# Designing an antibody Fv against a helix-turn-helix regulator

The target was a helix-turn-helix transcriptional regulator from Glutamicibacter.

Target sequence: MDVDNPITQSIAAQLRARMAEKKIAVKELAEDTGIKLVSLSRYINGKRDIPASTFAIICGSLGLDGGKVLNEALKEFTG

Starting Fv, numbered sequentially along each chain: VH: EVQLVESGGGLVQPGGSLRLSCAASGFTISDYVMDWVRQAPGKGLEWVADVDLAEDTTIYNQRFKGRFTLSVDRSKNTLYLQMNSLRAEDTAVYYCARTAKDEGYFLYWGQGTLVTVSS VL: DIQMTQSPSSLSASVGDRVTITCKASQDVNDELAWYQQKPGKAPKLLIYSASSLQTGVPSRFSGSGSGTDFTLTISSLQPEDFATYYCQQALFDSTTFGQGTKVEIK

Predicted starting complex, target first:
């Protein structure tokens, strides 16, 4: 269930931080993306790795640059 | 023991209405996502709608264009499907289903109730 | 809506045969895929969830594989009780969808 990958956890934390910044609830993200609420909840809480296409959809909804999210995750845990 | 028992199916004329019931036992309906799935005679499975009572969220298959409405009676632990403006293509067995905890897969199913829409 | 396409639509096989059924999603559904067995007059029964996880009580001759868009259900040695119709389901998106079904007939 929980993913031990620090990159996955960093990505999930960044998504949650953006949601908090924009005051977007998981339900609203689900409505905008068309992804099931239970699936989104697993992704944003770091319980599963996010596939690239799903990550792009979520980032688009949140107004995030996916490349910057990935670079930040790599910097935090790889050095 | 988890059980789901559908009722309320029958013969109805086009344009008519019918309310299906799904009585749940062995669990509290508000703790899970509950679904309706239908199957026309000789055809495959088609998802109709679900409700997540904990999140106060109901989602419908857009194919039904607002003709179907979910509701729940928590005191009776029962899910309902109100079907209006029925058409011949709505003829199907209607199943009530419960997902696994925090999943979108249908672990428990009722026996189904047949709705026939015919003149 | 995500289209789920199963192949073949039907097949005939002998007891003991290895049976393979495929399911193709019109877009990436990760591993959010389930397989169901349905016998005539009965409700569907969950066999496989999360693409490859065997549901409790399901015989080990059933297995699932794949991720993304291409998924496979395998019955390693077909038994008489496996005569049924099999459905895949994607559960990633809120409008969950099923494949059209694959009917398995025993020769």
């Amino acid at each position: 269930m929980d993913v031990d990958n620090p990159i996955t956890q960093s990505i999930a934390a960044q998504l949650r931080a953006r949601m908090a910044e924009k005051k977007i609830a998981v339900k609203e993200l689900a409505e905008d993306t068309g992804i099931k609420l239970v699936s989104l909840s697993r992704y944003i809480n770091g319980k599963r790795d996010i596939p690239a296409s799903t990550f792009a959809i979520i980032c688009g909804s949140l107004g995030l640059d996916g490349g910057k999210v990935l670079n930040e995750a790599l910097k935090e845990f790889t050095g | 023991e988890v059980q789901l028992v559908e009722s309320g199916g029958g013969l109805v004329q086009p344009g008519g209405s019918l309310r299906l019931s799904c009585a749940a036992s062995g669990f509290t309906i508000s703790d899970y996502v509950m679904d309706w799935v239908r199957q026309a005679p000789g055809k495959g499975l088609e998802w109709v709608a679900d409700v997540d009572l904990a999140e106060d969220t109901t989602i419908y298959n857009q194919r039904f264009k607002g003709r179907f409405t979910l509701s729940v009676d928590r005191s009776k632990n029962t899910l309902y499907l109100q079907m209006n403006s029925l058409r011949a293509e709505d003829t199907a067995v209607y199943y009530c289903a419960r997902t696994a905890k925090d999943e979108g897969y249908f672990l428990y199913w009722g026996q189904g109730t047949l709705v026939t829409v015919s003149s | 809506d995500i289209q789920m396409t199963q192949s073949p639509s039907s097949l005939s096989a002998s007891v003991g045969d290895r049976v393979t059924i495929t399911c193709k999603a019109s877009q990436d559904v990760n591993d959010e895929l389930a397989w169901y067995q349905q016998k005539p007059g009965k409700a569907p029964k969950l066999l496989i969830y999360s693409a490859s996880s065997l549901q409790t009580g399901v015989p080990s001759r059933f297995s699932g594989s794949g991720s993304g868009t291409d998924f496979t259900l395998t019955i390693s040695s077909l038994q008489p009780e496996d005569f049924a119709t099999y459905y895949c389901q994607q559960a990633l998106f809120d409008s969950t969808t099923f494949g059209q079904g694959t009917k398995v007939e025993i020769k």

Every structure and binding change I describe was predicted by computation, not measured.

## Light-chain CDR1 at S53, R42 and R48

The first design carried light-chain D28L, replacing an aspartate that hydrogen-bonded to the target's S53. My read on the prediction: probably a loss in affinity. The model could not place the variant with confidence, and I suspected that leucine's inability to hydrogen-bond to serine played a part.

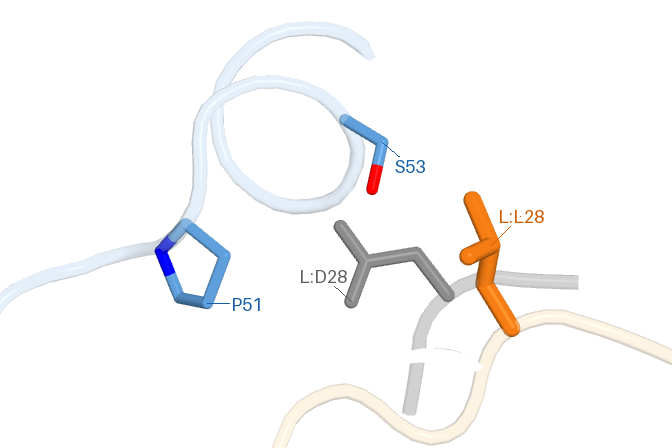
Light-chain D28L beside target P51 and S53, with the old side chain gray, the new one orange and target residues blue. The close-ups each come from a single predicted structure, whose polar contacts are dashed; the discussion ignores those that don't recur across predictions.

Next came light-chain E32S, at a glutamate that formed salt bridges with target R42 and R48. This mutation was expected to lower affinity for the target. No reliable complex emerged, perhaps because a short, neutral serine could not replace the charge facing those arginines.

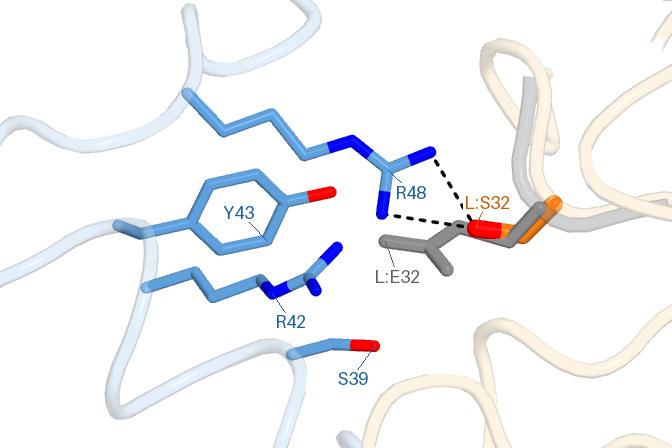
Light-chain E32S with target S39, R42, Y43 and R48.

Light-chain E32D exchanged that same partner of R42 and R48 for aspartate. For this mutation, the model expected binding to fall. The binding mode was again uncertain. Aspartate kept the charge but was one carbon shorter, which suggested that reach mattered too. The starting Fv remained the best design so far.

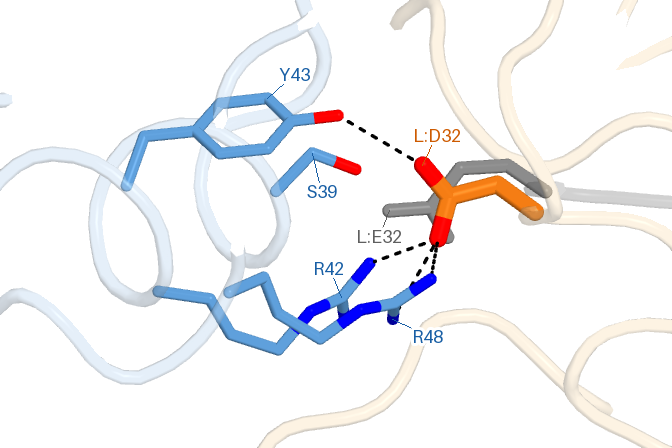
Light-chain E32D with target S39, R42, Y43 and R48.

## Heavy-chain CDR2 at K27

Heavy-chain D56S changed a residue that only grazed target K27. Were it adopted, the prediction went, the target would be held about equally tightly. The variant showed a backbone hydrogen bond to K27, but such a bond did not need a particular side chain, and the aspartate had apparently contributed little. The mutation was not kept.

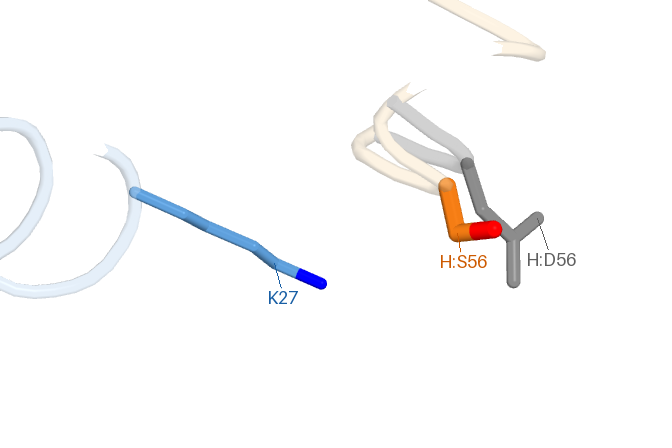
Heavy-chain D56S beside target K27.

## Light-chain CDR1 and the arginines

Light-chain E32K put lysine in place of the glutamate that bridged target R42 and R48. Given this mutation, predicted binding dropped below that of the starting Fv. The model found no dependable arrangement, and a positive charge facing arginines was a plausible cause.

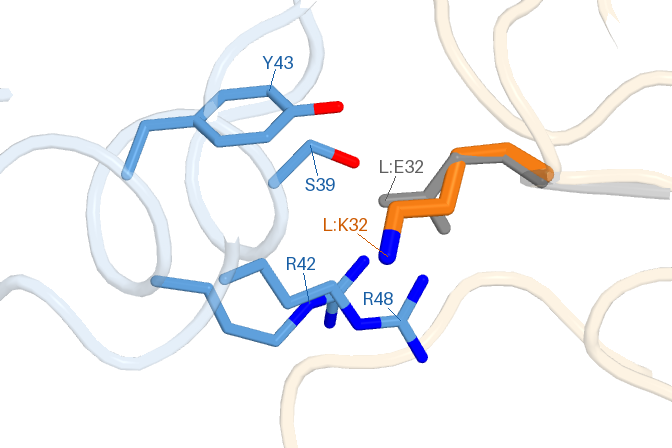
Light-chain E32K laid onto the earlier design's pose, with target S39, R42, Y43 and R48.

One position over, light-chain D31Y replaced an aspartate that made its own salt bridge with target R48. I read the computed result as a probable loss in affinity. There was no trustworthy structure to inspect, but tyrosine lacked the charge to pair with R48, and its ring apparently did not compensate.

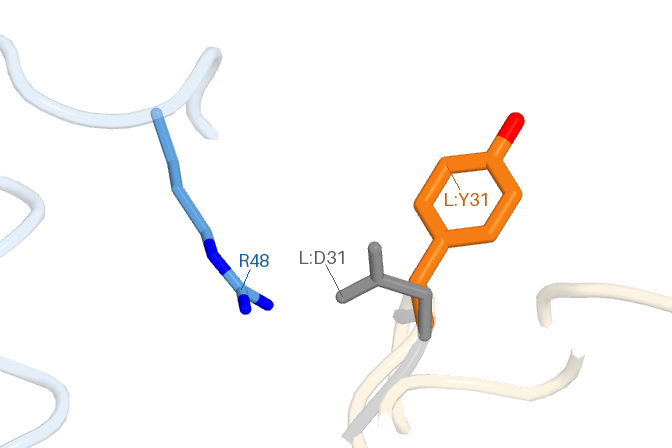
Light-chain D31Y laid onto the earlier design's pose, beside target R48.

Light-chain E32L brought a hydrophobic side chain to the position that paired with target R42 and R48. It was expected to reduce affinity, and its placement was unresolved. Serine, aspartate, lysine and leucine had now all fallen short, so I inferred that this site needed both the charge and the length of glutamate. The starting Fv still stood.

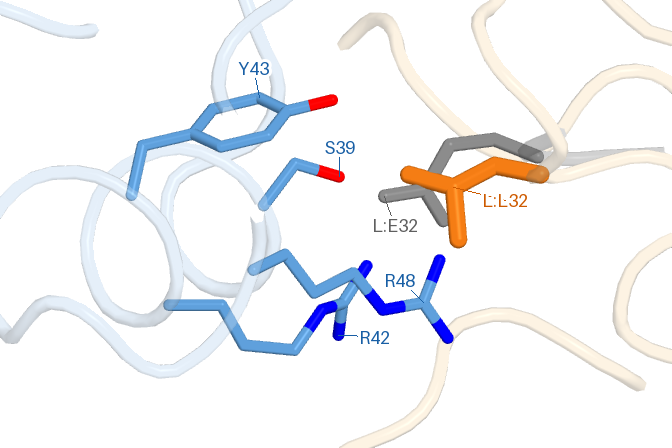
Light-chain E32L laid onto the earlier design's pose, with target S39, R42, Y43 and R48.

## The light chain around Y43 and P51

The next design carried light-chain L92D. The leucine lay against target Y43, while its backbone hydrogen-bonded to the backbone of target K36. For this mutation, the model expected binding to rise, and it became the best design so far.

Aspartate preserved those contacts and added hydrogen bonds to target S39 and Y43. Nearby, light-chain T96 gained a hydrogen bond to K36. The likely explanation was that the serine and tyrosine hydroxyls suited a carboxylate, which could accept hydrogen bonds where leucine could only touch.

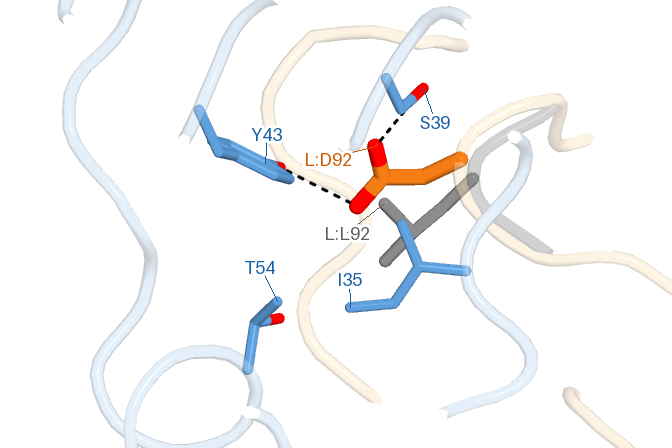
Light-chain L92D with target I35, S39, Y43 and T54.

With L92D carried forward, light-chain D28Y changed an aspartate that now rested against target P51. Were this mutation adopted, the target was predicted to be held far more weakly. The model settled on no convincing complex. As with leucine here, added bulk or lost charge could have been responsible.

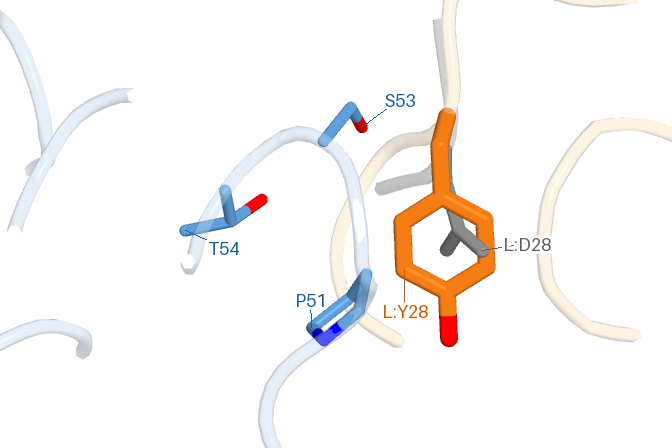
Light-chain D28Y laid onto the earlier design's pose, with target P51, S53 and T54.

Light-chain D92Q replaced the new aspartate, which bonded to target S39, Y43 and the K36 backbone. With glutamine there, modelled binding dropped sharply from the best design so far. The new contacts could not be assigned reliably. Polarity alone seemed insufficient, since the compact, charged aspartate had outdone both leucine and glutamine, and it stayed.

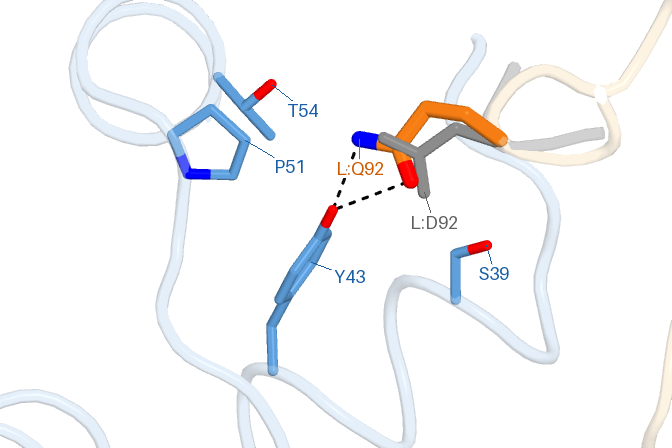
Light-chain D92Q with target S39, Y43, P51 and T54.

## Heavy-chain CDR3 and light-chain CDR1 at R42 and Y43

Heavy-chain D102G removed the side chain of a residue that made a backbone hydrogen bond to target R42. My read on this prediction: probably a large loss in affinity. No clear binding mode remained. The backbone contact alone did not explain that, although glycine may have loosened the loop or removed a useful charge near the arginine.

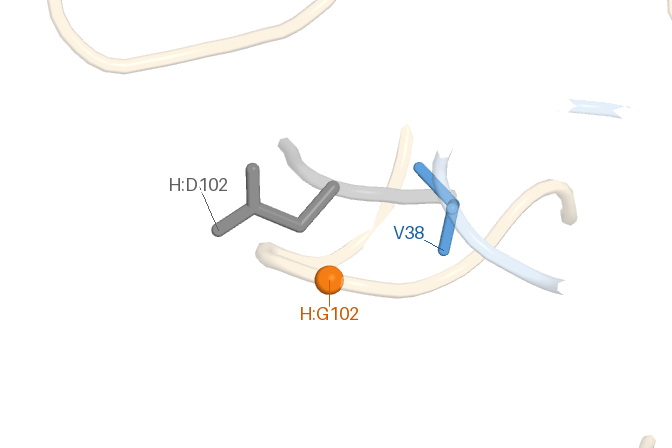
Heavy-chain D102G beside target V38.

Light-chain N30F changed an asparagine that hydrogen-bonded to target Y43 and the D49 backbone while touching P51. The mutation was expected to lower affinity greatly. The model could not position this Fv with any certainty. Phenylalanine's side chain could not make those hydrogen bonds and was probably too large for the space. Neither this design nor the glycine variant was kept.

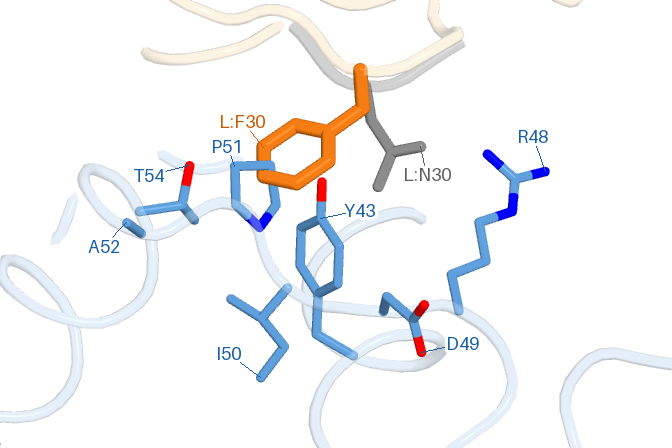
Light-chain N30F laid onto the earlier design's pose, with target residues including Y43, R48, D49 and P51.

## The target's stretch from K27 to L37

Light-chain D94Q altered a residue that sat against target G34 and K36, sharing a backbone-to-backbone hydrogen bond with G34. Here the model expected binding to rise, and D94Q joined L92D in the best design so far.

Glutamine retained those contacts, added packing against target I35, and hydrogen-bonded to the backbones of A30 and I35. Its longer side chain probably carried an amide to backbone groups that aspartate could not engage. That apparently outweighed losing the hydrogen bond between light-chain T96 and target K36.

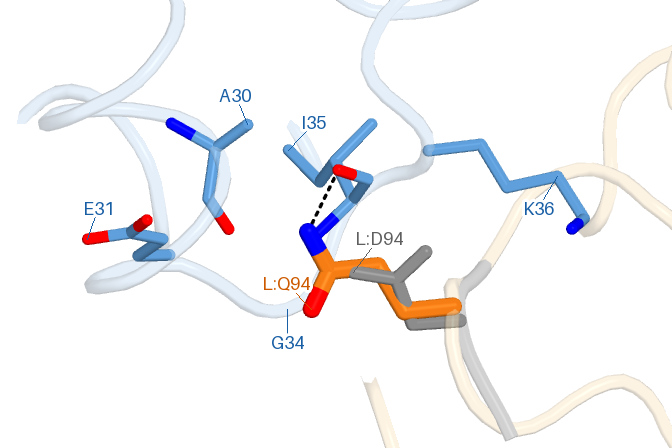
Light-chain D94Q with target A30, E31, G34, I35 and K36.

On that background came heavy-chain T57Y, at a threonine that scarcely reached target K27. With this mutation adopted, the target was predicted to be held more tightly, and the design became the best so far.

Tyrosine lay across target K27, A30 and L37 and hydrogen-bonded to the E31 backbone, although heavy-chain D56 lost a backbone hydrogen bond to K27. The ring likely covered surface that threonine had left unused, with the hydroxyl providing a polar anchor.

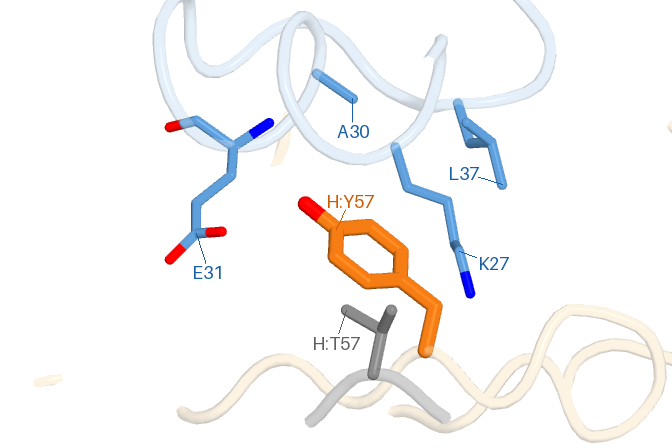
Heavy-chain T57Y with target K27, A30, E31 and L37.

## The light chain at P51 and I35

Light-chain D28N swapped the aspartate against target P51 for its neutral amide. Given this mutation, computed binding dropped, so the aspartate stayed. Asparagine still touched P51, and light-chain A91 even gained a backbone hydrogen bond to target S39, so the contacts did not explain the loss. Leucine, tyrosine and asparagine had all removed a negative charge here, which suggested a longer-range electrostatic role.

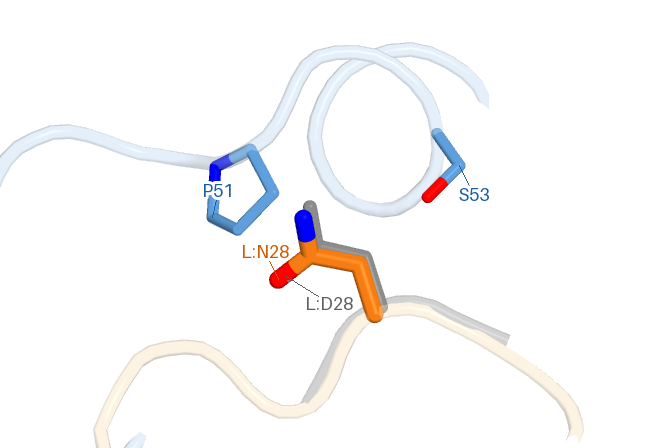
Light-chain D28N beside target P51 and S53.

Light-chain F93I replaced a phenylalanine that leaned on target I35. I read the prediction as a probable large loss in affinity, and the mutation was not kept. The modelled complex was too uncertain to interpret. Isoleucine was still hydrophobic, but its smaller, branched shape presumably could not stand in for a broad, flat ring.

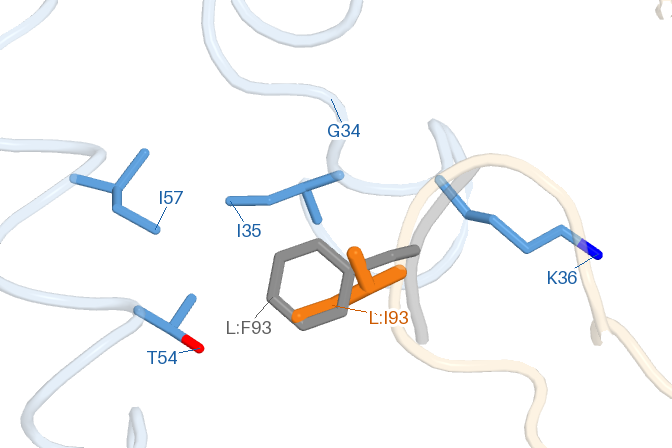
Light-chain F93I with target G34, I35, K36, T54 and I57.

## The whole interface

The best design overall combined light-chain L92D and D94Q with heavy-chain T57Y. It was predicted to bind far better than the starting Fv, through a confidently modelled interface in which light-chain T96 again hydrogen-bonded to target K36.

Final design: VH: EVQLVESGGGLVQPGGSLRLSCAASGFTISDYVMDWVRQAPGKGLEWVADVDLAEDYTIYNQRFKGRFTLSVDRSKNTLYLQMNSLRAEDTAVYYCARTAKDEGYFLYWGQGTLVTVSS VL: DIQMTQSPSSLSASVGDRVTITCKASQDVNDELAWYQQKPGKAPKLLIYSASSLQTGVPSRFSGSGSGTDFTLTISSLQPEDFATYYCQQADFQSTTFGQGTKVEIK

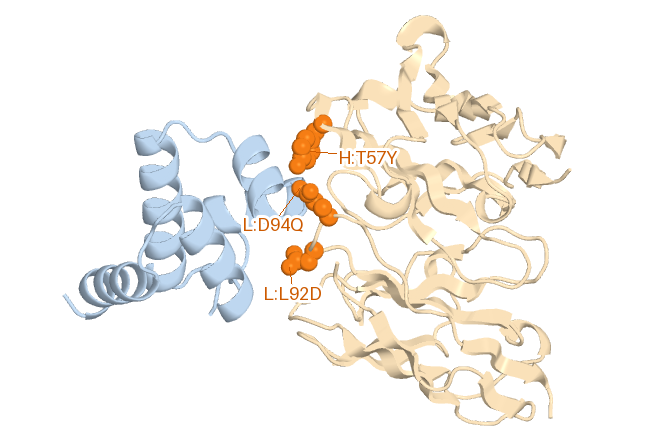
The final complex, with the target pale blue, the binder pale orange and the side chains that differ from the start as orange spheres.

So what did this target want from a binder? Opposite its R42 and R48, the predictions favored acidic residues: light-chain D31, and light-chain E32 with its full glutamate reach. Heavy-chain E103 also paired with R42, though it was never varied. Around target S39 and Y43, they favored compact hydrogen-bonding side chains, namely aspartate at light-chain 92 and asparagine at light-chain 30.

Along the target's stretch from K27 to L37, they favored side chains that covered surface or reached its backbone: phenylalanine at light-chain 93, glutamine at light-chain 94 and tyrosine at heavy-chain 57. Heavy-chain 56 accepted aspartate or serine about equally.

The changes to avoid, according to the predictions, were removing the negative charge at light-chain 28, 31, 32 or 92, shortening light-chain E32, putting a bulky ring at light-chain 30, trading the ring at light-chain 93 for isoleucine, and replacing heavy-chain D102 with glycine.